# Substitutions in a minibinder against a marine HIT domain protein

The target is a HIT (histidine triad) domain-containing protein from a marine metagenome, and the binder is a helical minibinder of 72 residues.

Target sequence: MIREFKDTPFELKEQEILIDGEFFRVYPDAWPACDGHLLFVPKINTTECITKTLGEAIIYGDNLIKSGKIDGYNFGMNIGESAGQSVMWPHVHFIPRHKGDVEGFPGSVRLAHKGHRGSEYYGFHPEYKDEYRKAHPLLWKDEGETE

Starting binder: MEKEKIYKEMRIEFRAYKENYGRPPKASQLADFLIDSGLFKDGSGSKRAAYRAARRRMREFERILRRIEREQ

Predicted complex (target, then binder):
Amino acid sequence: MIREFKDTPFELKEQEILIDGEFFRVYPDAWPACDGHLLFVPKINTTECITKTLGEAIIYGDNLIKSGKIDGYNFGMNIGESAGQSVMWPHVHFIPRHKGDVEGFPGSVRLAHKGHRGSEYYGFHPEYKDEYRKAHPLLWKDEGETE
Amino acid sequence: MEKEKIYKEMRIEFRAYKENYGRPPKASQLADFLIDSGLFKDGSGSKRAAYRAARRRMREFERILRRIEREQ
Repeated sequence: MIREFKDTPFELKEQEILIDGEFFRVYPDAWPACDGHLLFVPKINTTECITKTLGEAIIYGDNLIKSGKIDGYNFGMNIGESAGQSVMWPHVHFIPRHKGDVEGFPGSVRLAHKGHRGSEYYGFHPEYKDEYRKAHPLLWKDEGETE
Repeated sequence: MEKEKIYKEMRIEFRAYKENYGRPPKASQLADFLIDSGLFKDGSGSKRAAYRAARRRMREFERILRRIEREQ
């Protein structure tokens, strides 16, 4: 179902637009996880426009890597209540990454789900186990282990 | 944020949520929307403070939700 862009909270953020493209806009996240945490927002709520907007996030991140401004990135969408979507208008999170951001368990995207298997990684790499528990106390419990 | 502005934004998101999922959202989900979208900040510099402020006003959000539901 199509809802008009003018009815979204992004319409109210015109002074915060960082990039105003033909079919998408880029905004800073209202609560950034890090410097450079952006939202890529399609102007039309269709799979076609969303897919093209995802592509723009990849192009943006790849250009920043090529220019040496970042070392990597994560990006993605929370689609549906079960994935934790809180703003119904589709938007792509872009999260730049730098060397040293990951000090252990390498499957960063898996951490979005309690089934991420970090405990299995740290079982194989015991030198990091205490550091993992200190850094991720709530995520460690979410692996369903009872002790 | 004034009561009528909160009501307007909650009503718009209520309709979008119901169209997407076929059921109404809870007041807490509409509060999550207001916070995550940046529409509810109450002048705080932290998200924790925004959540605290929303918790203090949860009865107000519940009343607004009931108003929206009656108008459907």

The site combines the target's helical Pro9, Leu12, Lys13 and Glu81 with its loop residues Asp7, Thr8, Ala30, Trp31, Gly80, Ser86, Val87 and Met88. The binder approaches with three helices and the loops between them. All structures and binding outcomes here are computed, and none has been checked by experiment.

Every substitution is in the binder, and each mutant is built on and compared with the best design so far, initially the starting sequence.

## p.Glu13Met, p.Tyr17His, p.Asn20His and p.Gly38Ser

Together, these substitutions are predicted to weaken binding greatly. In the starting binder, helix 1 residues Glu13 and Tyr17 hydrogen-bond to the target's Met88 backbone and Glu81, respectively, while Asn20 and Gly38 are peripheral. Methionine cannot reproduce glutamate's bond, and histidine is shorter than tyrosine. Either could matter, but the mutant cannot be reliably placed on the target.

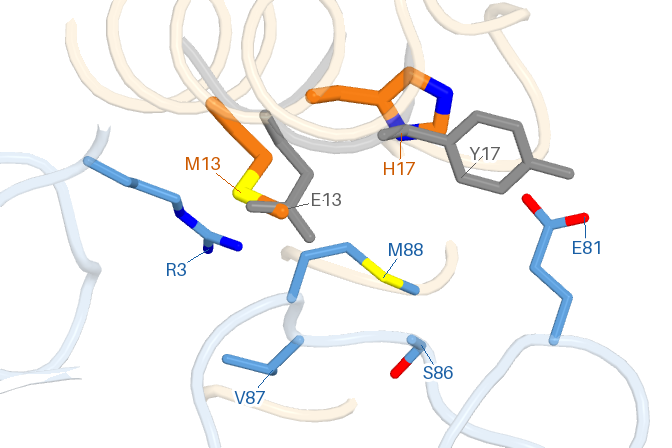
p.Glu13Met and p.Tyr17His near target Glu81 and Met88, with old side chains gray, new ones orange and target residues blue. Each close-up shows one of several predicted models, with close polar atoms joined by dashes; the text goes by what most predictions agree on, which may be fewer bonds.

## p.Gln29Phe and p.Lys47Glu

Predicted affinity decreases with this pair. In the binder's helix 2, Gln29 hydrogen-bonds to target Glu81, whereas Phe29 leans against target Ser86. Position 47, in helix 3, stays against target Trp31, although an acid suits an aromatic face less well than lysine does. Contacts along helix 1 also shift, so the cause is unresolved.

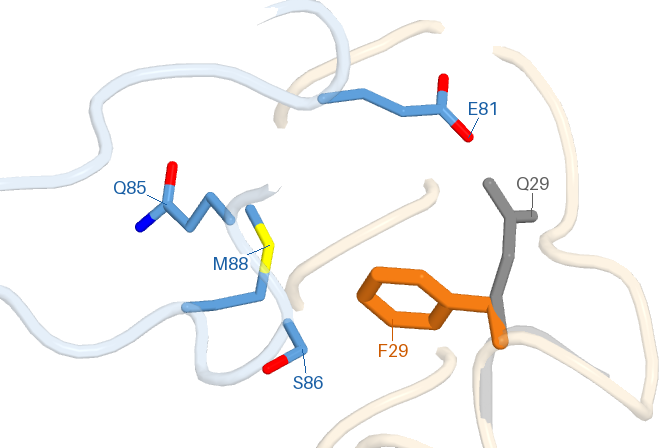
p.Gln29Phe with target Glu81, Gln85, Ser86 and Met88.

## p.Ile12Val, p.Ile35Leu, p.Lys47Gln and p.Ala50Ile

This mutant is predicted to bind far more weakly, and its placement is uncertain. Binder Ile12 originally touches target Asp7, while Ile35, Lys47 and Ala50 all surround target Trp31. Reshaping those side chains together, including a much bulkier residue at 50, may spoil the fit around the indole ring.

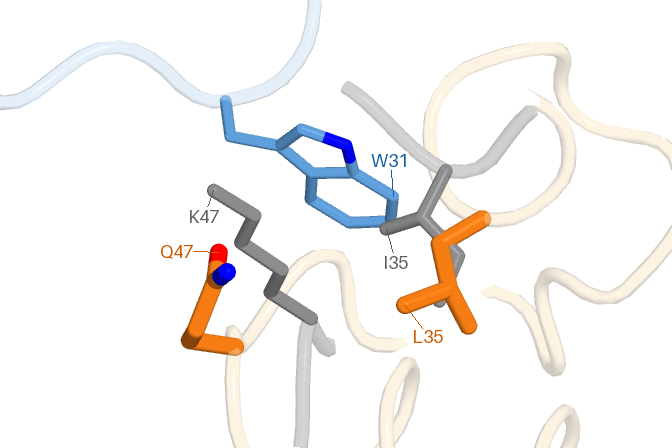
p.Lys47Gln and p.Ile35Leu beside target Trp31, with the mutant laid onto the earlier design's pose.

## p.Glu13Asp, p.Phe33Tyr, p.Ile35Ala and p.Asp36Met

The combination is predicted to be strongly deleterious, leaving no trustworthy binding arrangement. It shortens the binder's link to target Met88, adds a hydroxyl where Phe33 meets target Pro9 and Val87, trims the side chain against target Trp31, and removes the carboxylate bonded to target Ser86. Any of these could contribute.

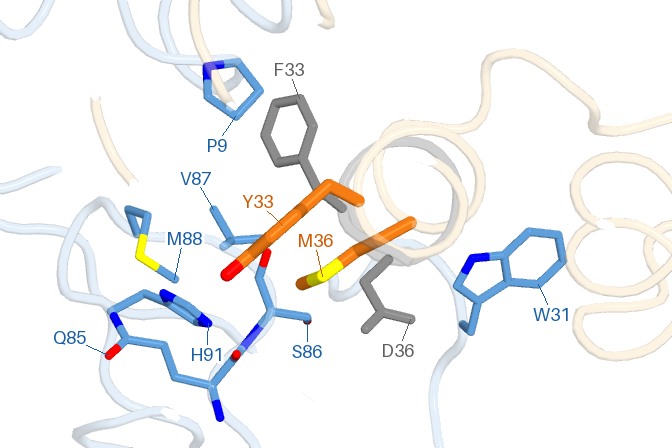
p.Asp36Met and p.Phe33Tyr near target Pro9, Ser86 and Val87, overlaid on the earlier design's pose.

## p.Asp36Phe and p.Ser37His

These neighboring substitutions are predicted to weaken binding. At the end of binder helix 2, Asp36 bonds to target Ser86, and Ser37 sits against target Pro9 while its backbone bonds to target Lys13. Rings may be too bulky here, though the mutant's position is too uncertain to show a clash.

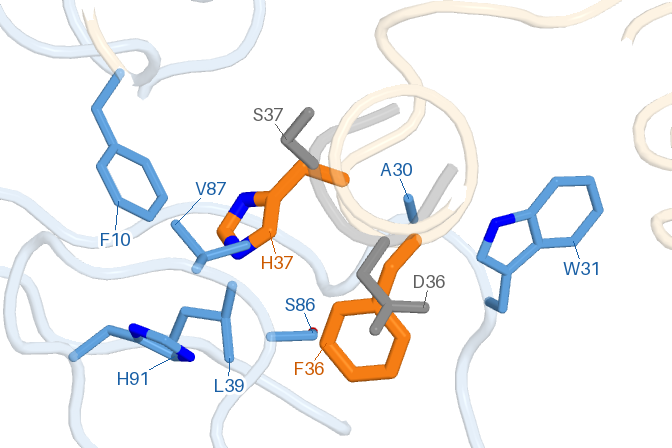
p.Ser37His and p.Asp36Phe among target Phe10, Trp31, Ser86 and Val87.

## p.Asn20His, p.Tyr21Gln, p.Asp36Gly and p.Leu39Arg

Predicted affinity falls sharply, and no dependable complex emerges. Binder Asn20 only grazes target Met88, but Tyr21 covers target Gly80 and Met88 and hydrogen-bonds to Gln85 and the Glu81 backbone. Besides losing that ring, the mutant drops the side chain facing target Ser86 and puts a charge where Leu39 meets target Pro9, all plausible costs.

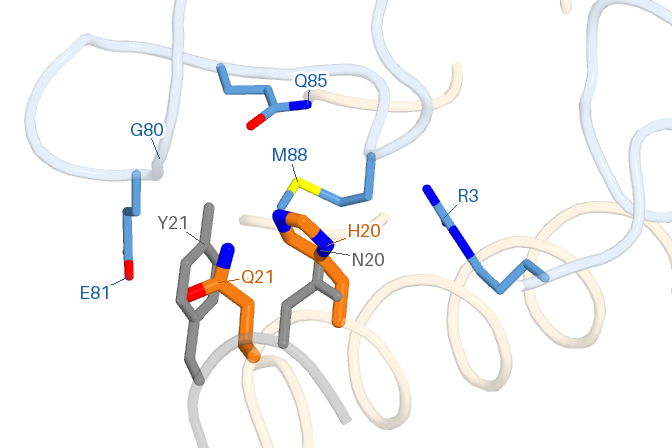
p.Tyr21Gln and p.Asn20His near target Gly80, Glu81, Gln85 and Met88.

## p.Glu9Asp, p.Arg23Gln, p.Phe33Asp and p.Lys41Tyr

This set is predicted to weaken binding severely, with no reliable docking. The original binder residues touch target Leu12, Glu81, Pro9 with Val87, and Trp31, respectively. Replacing Phe33 with a small acid looks especially unsuitable for a nonpolar patch, but the Arg23 salt bridge is sacrificed too.

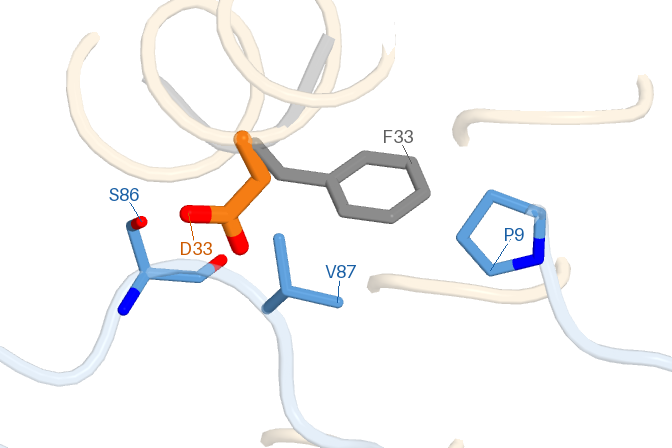
p.Phe33Asp beside target Pro9, Ser86 and Val87, superimposed on the earlier design's pose.

## p.Arg23Val and p.Leu39Phe

These loop substitutions are predicted to be highly deleterious. Valine cannot replace binder Arg23's salt bridge to target Glu81, and phenylalanine needs more room than Leu39 against target Pro9. The new contacts cannot be established with confidence, so both explanations remain open.

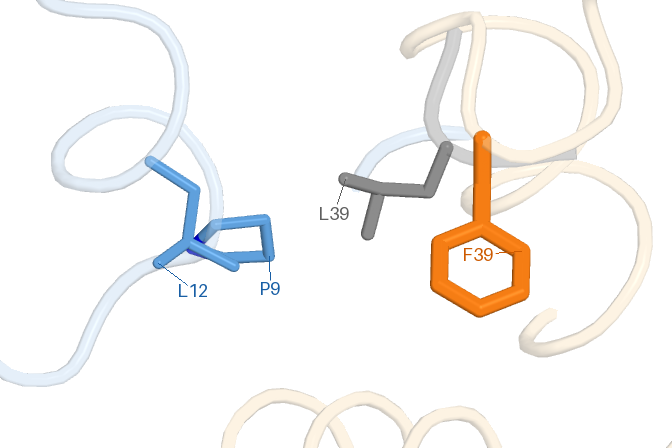
p.Leu39Phe beside target Pro9 and Leu12.

## p.Arg23His and p.Asp36Glu

This pair is predicted to be neutral and is not carried forward. Binder His23 hydrogen-bonds to target Glu81 in place of the salt bridge, suggesting that a polar partner can suffice. Glu36 still touches target Ser86 but loses aspartate's hydrogen bond, so that bond appears dispensable.

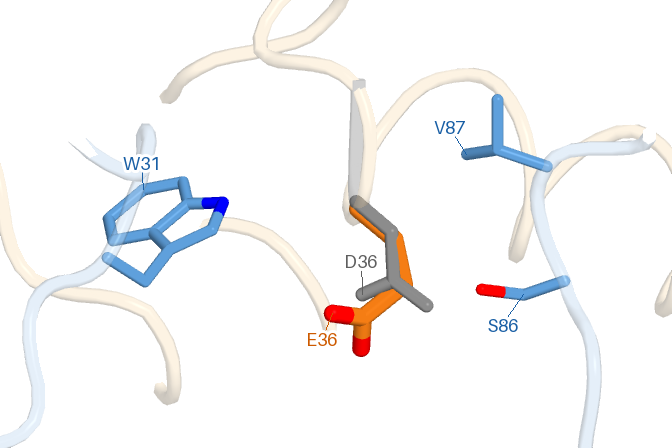
p.Asp36Glu with target Trp31, Ser86 and Val87.

## p.Glu2Lys, p.Ile12Ala, p.Asn20Asp and p.Asp36Glu

This mutant is predicted to bind more tightly and becomes the best design so far, keeping all its substitutions. Binder Asp20 settles against target Met88, which asparagine only grazed, while Ala12 eases away from target Asp7. Glu36 touches target Ser86 without the former hydrogen bond, and position 2 makes no lasting contact.

Elsewhere, binder Glu9 gains target Thr8, while Tyr17 leaves target Met88 and Tyr21 loses its bond to target Gln85. Helix 1 may be seated better, but no single substitution can take the credit.

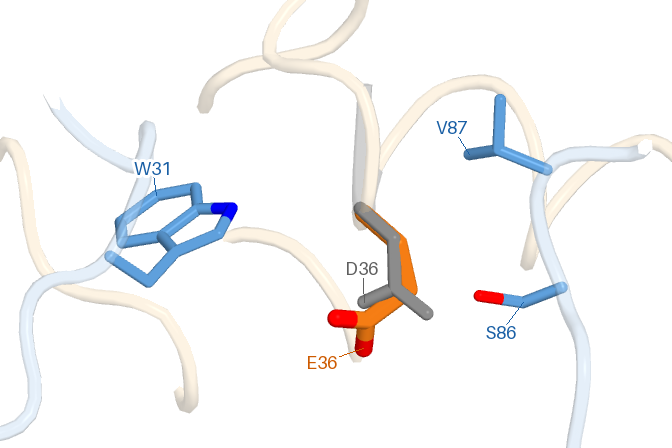
p.Asp36Glu alongside target Trp31, Ser86 and Val87.

## p.Glu9Val and p.Arg66Lys

Predicted affinity increases greatly, and both substitutions enter the best design so far. Binder Glu9 lay against target Thr8 and Leu12, and Val9 adds Pro9 to these. A compact hydrocarbon probably suits this largely nonpolar surface better than a carboxylate, which is costly to strip of water.

Binder Lys5 now reaches target Leu12, and Tyr17 rests against target Glu81. Position 66, in helix 3, has no persistent target contact, making valine the likelier cause, although it is not tested alone.

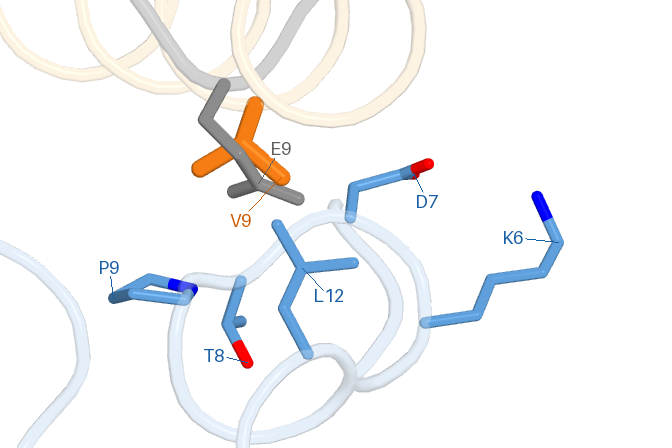
p.Glu9Val among target Thr8, Pro9 and Leu12.

## p.Glu13Arg, p.Arg23Met, p.Gln29Asn and p.Gly45Ser

These substitutions are predicted to weaken binding substantially. Binder Arg13 bonds to the target backbone at Ser86 instead of Met88. Met23 and Asn29 both disengage from target Glu81, as does the unchanged Tyr17, while position 45 remains marginal to target Trp31. Losing so much around Glu81 probably outweighs a new salt bridge between binder Glu19 and target Arg3.

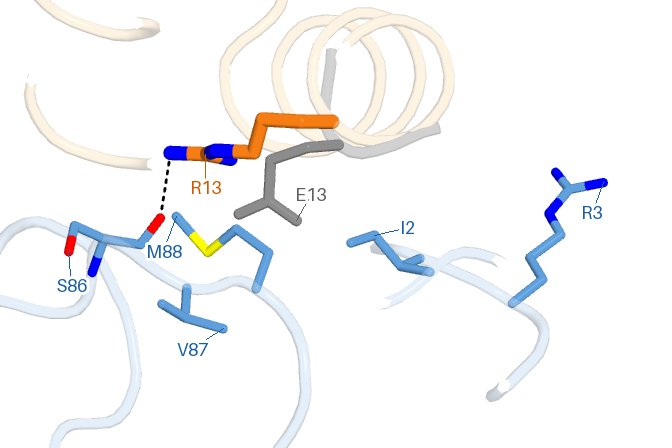
p.Glu13Arg near target Arg3, Ser86, Val87 and Met88.

## p.Glu13Leu, p.Leu39Phe, p.Lys41Ala and p.Lys47Arg

The mutant is predicted to bind much more weakly. Binder Phe39 retains target Pro9 and Leu12, and Ala41 and Arg47 retain target Trp31. Leu13 still touches target Met88 but cannot bond to its backbone, and binder Tyr17 again loses target Glu81. These polar losses suggest that nonpolar contact alone does not hold helix 1 properly.

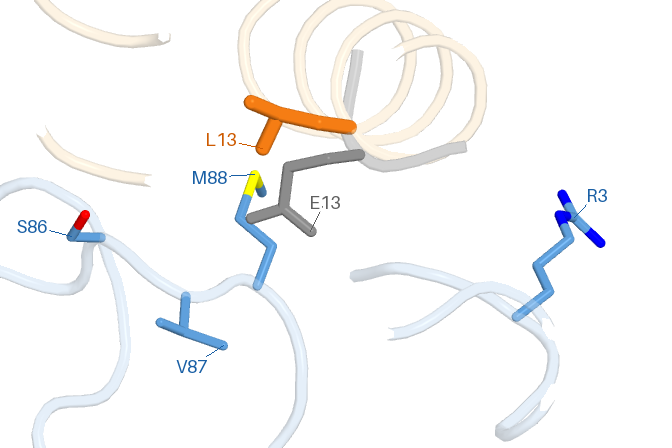
p.Glu13Leu near target Ser86, Val87 and Met88.

## p.Val9Lys, p.Glu36Ile, p.Ser37Leu and p.Lys41Leu

A large decrease in affinity is predicted, with no convincing placement. Binder position 9 regains a charge beside target Pro9 and Leu12, plausibly undoing valine's advantage. Meanwhile, branched hydrocarbons replace the polar binder residues facing target Ser86, Pro9 and Trp31, so the loss may be shared.

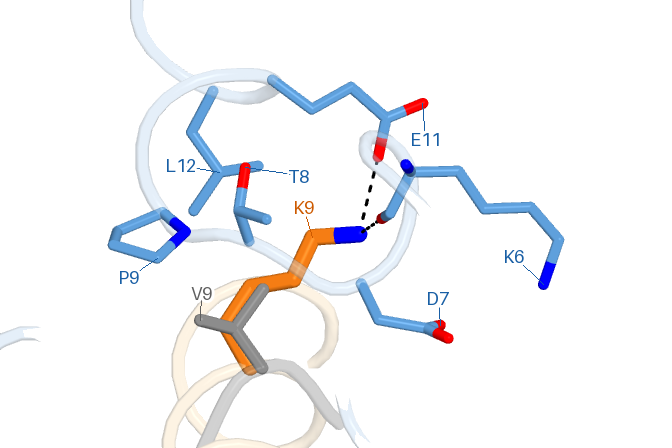
p.Val9Lys among target Thr8, Pro9, Glu11 and Leu12.

## p.Gln29Met and p.Gly38Met

The pair is predicted to be deleterious. Binder Met29 only brushes target Glu81, without glutamine's hydrogen bond. Met38 lies against target Ala30 and Trp31, where glycine scarcely reached Ala30. The added contact does not yield a net gain, perhaps because this loop depends on glycine's backbone freedom.

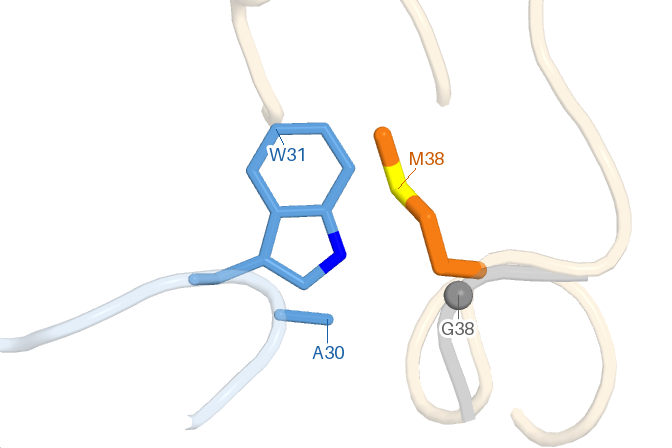
p.Gly38Met beside target Ala30 and Trp31.

## p.Tyr21Asn and p.Lys41Val

This mutant is predicted to bind more weakly. Binder Tyr21 rests on target Glu81 and bonds to its backbone, whereas the shorter Asn21 hardly reaches it. Val41 preserves the contact with target Trp31, so the missing tyrosine is the more apparent explanation.

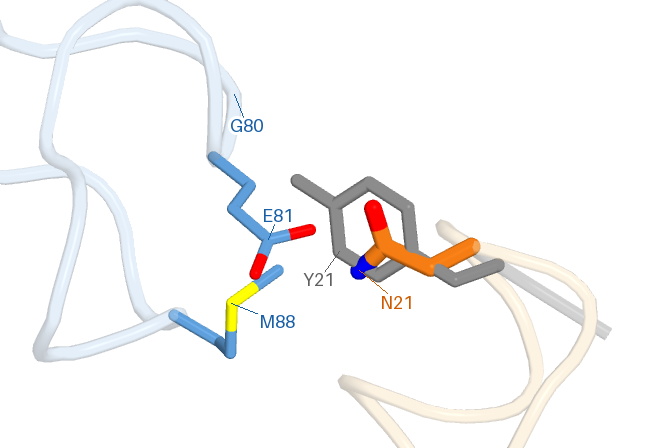
p.Tyr21Asn near target Gly80, Glu81 and Met88.

## p.Ala16Ile, p.Asp20Gly, p.Glu36Tyr and p.Lys47Arg

Predicted affinity drops steeply. Binder Ile16 keeps target Met88 and adds target Ile2, but Gly20 gives up Met88. Tyr36 and Arg47 retain target Ser86 and Trp31, respectively. The contacts do not readily explain so large a loss, although glycine may destabilize helix 1 and isoleucine may crowd it.

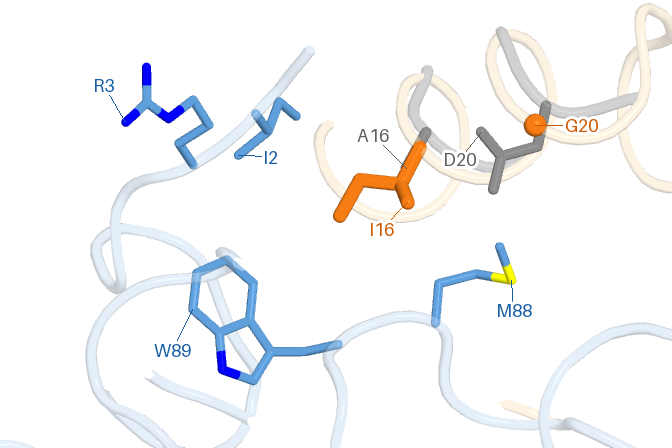
p.Ala16Ile and p.Asp20Gly near target Ile2, Arg3 and Met88.

## p.Lys5Arg and p.Gln29Asn

These substitutions are predicted to leave binding essentially unchanged and are not kept. Binder Arg5 stays against target Leu12 and adds a salt bridge to target Glu14, while Asn29 falls short of target Glu81. Either gain and loss cancel, or neither interaction matters much.

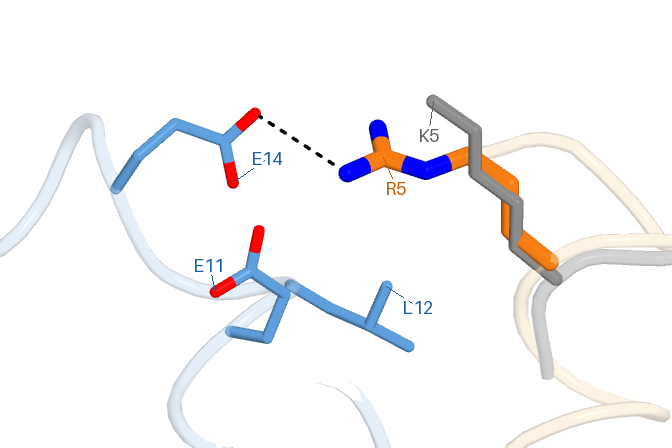
p.Lys5Arg with target Glu11, Leu12 and Glu14.

## p.Val9Ile, p.Ala12Asp, p.Glu13Phe and p.Leu39Val

This combination is predicted to weaken binding. Binder Ile9 and Val39 keep their predecessors' partners around target Pro9 and Leu12. Asp12 gains a salt bridge to target Arg3 but brings negative charge close to target Asp7. Phe13 touches target Met88 without the backbone bond, and binder Gln29 loses its bond to target Glu81. Repulsion and lost hydrogen bonds could both contribute.

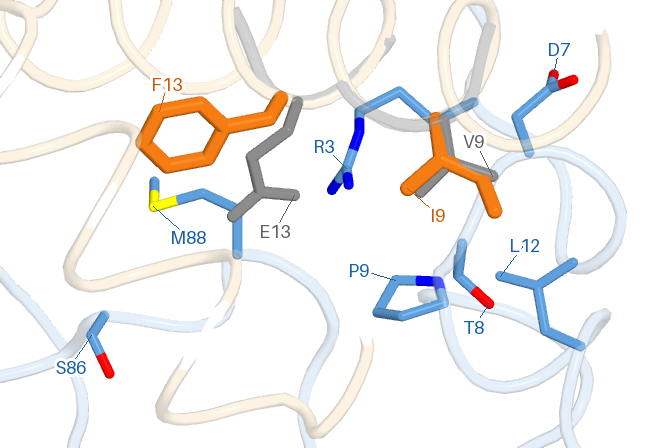
p.Val9Ile and p.Glu13Phe with target Thr8, Pro9, Leu12 and Met88.

## The resulting design

The overall best design carries p.Glu2Lys, p.Glu9Val, p.Ile12Ala, p.Asn20Asp, p.Asp36Glu and p.Arg66Lys. It is predicted to bind far more tightly than the starting binder, with a confidently modelled interface.

Final binder: MKKEKIYKVMRAEFRAYKEDYGRPPKASQLADFLIESGLFKDGSGSKRAAYRAARRRMREFERILKRIEREQ

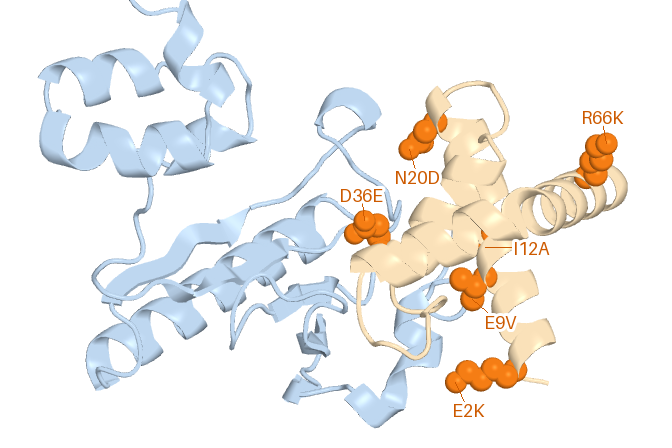
The whole final complex, with the target pale blue, the binder pale orange and side chains that differ from the start as orange spheres.

## What the predictions favor

Around target Pro9, Leu12 and Val87, the predictions favor nonpolar binder side chains: Val9, Phe33 and Leu39, with a small Ser37 alongside. Target Trp31 is enclosed by binder Ile35, Lys41, Lys47 and Ala50, and no mutant altering these is predicted to improve binding.

Target Met88 and Glu81 call for polar partners as well as close fit. Binder Glu13 bonds to the Met88 backbone, with Ala16 and Asp20 against that residue. Tyr17, Tyr21 and a hydrogen-bond donor at 23 engage Glu81, while Gln29 appears more negotiable. Either acid is tolerated at binder position 36, facing target Ser86.

The predictions argue against charge at binder positions 9 and 33, an acid beside target Asp7, bulk at binder positions 36 to 38, and replacing Glu13 or the helix 1 tyrosines that meet Glu81. Because substitutions always come in groups, these preferences are inferences, and an added contact alone is no assurance of tighter predicted binding.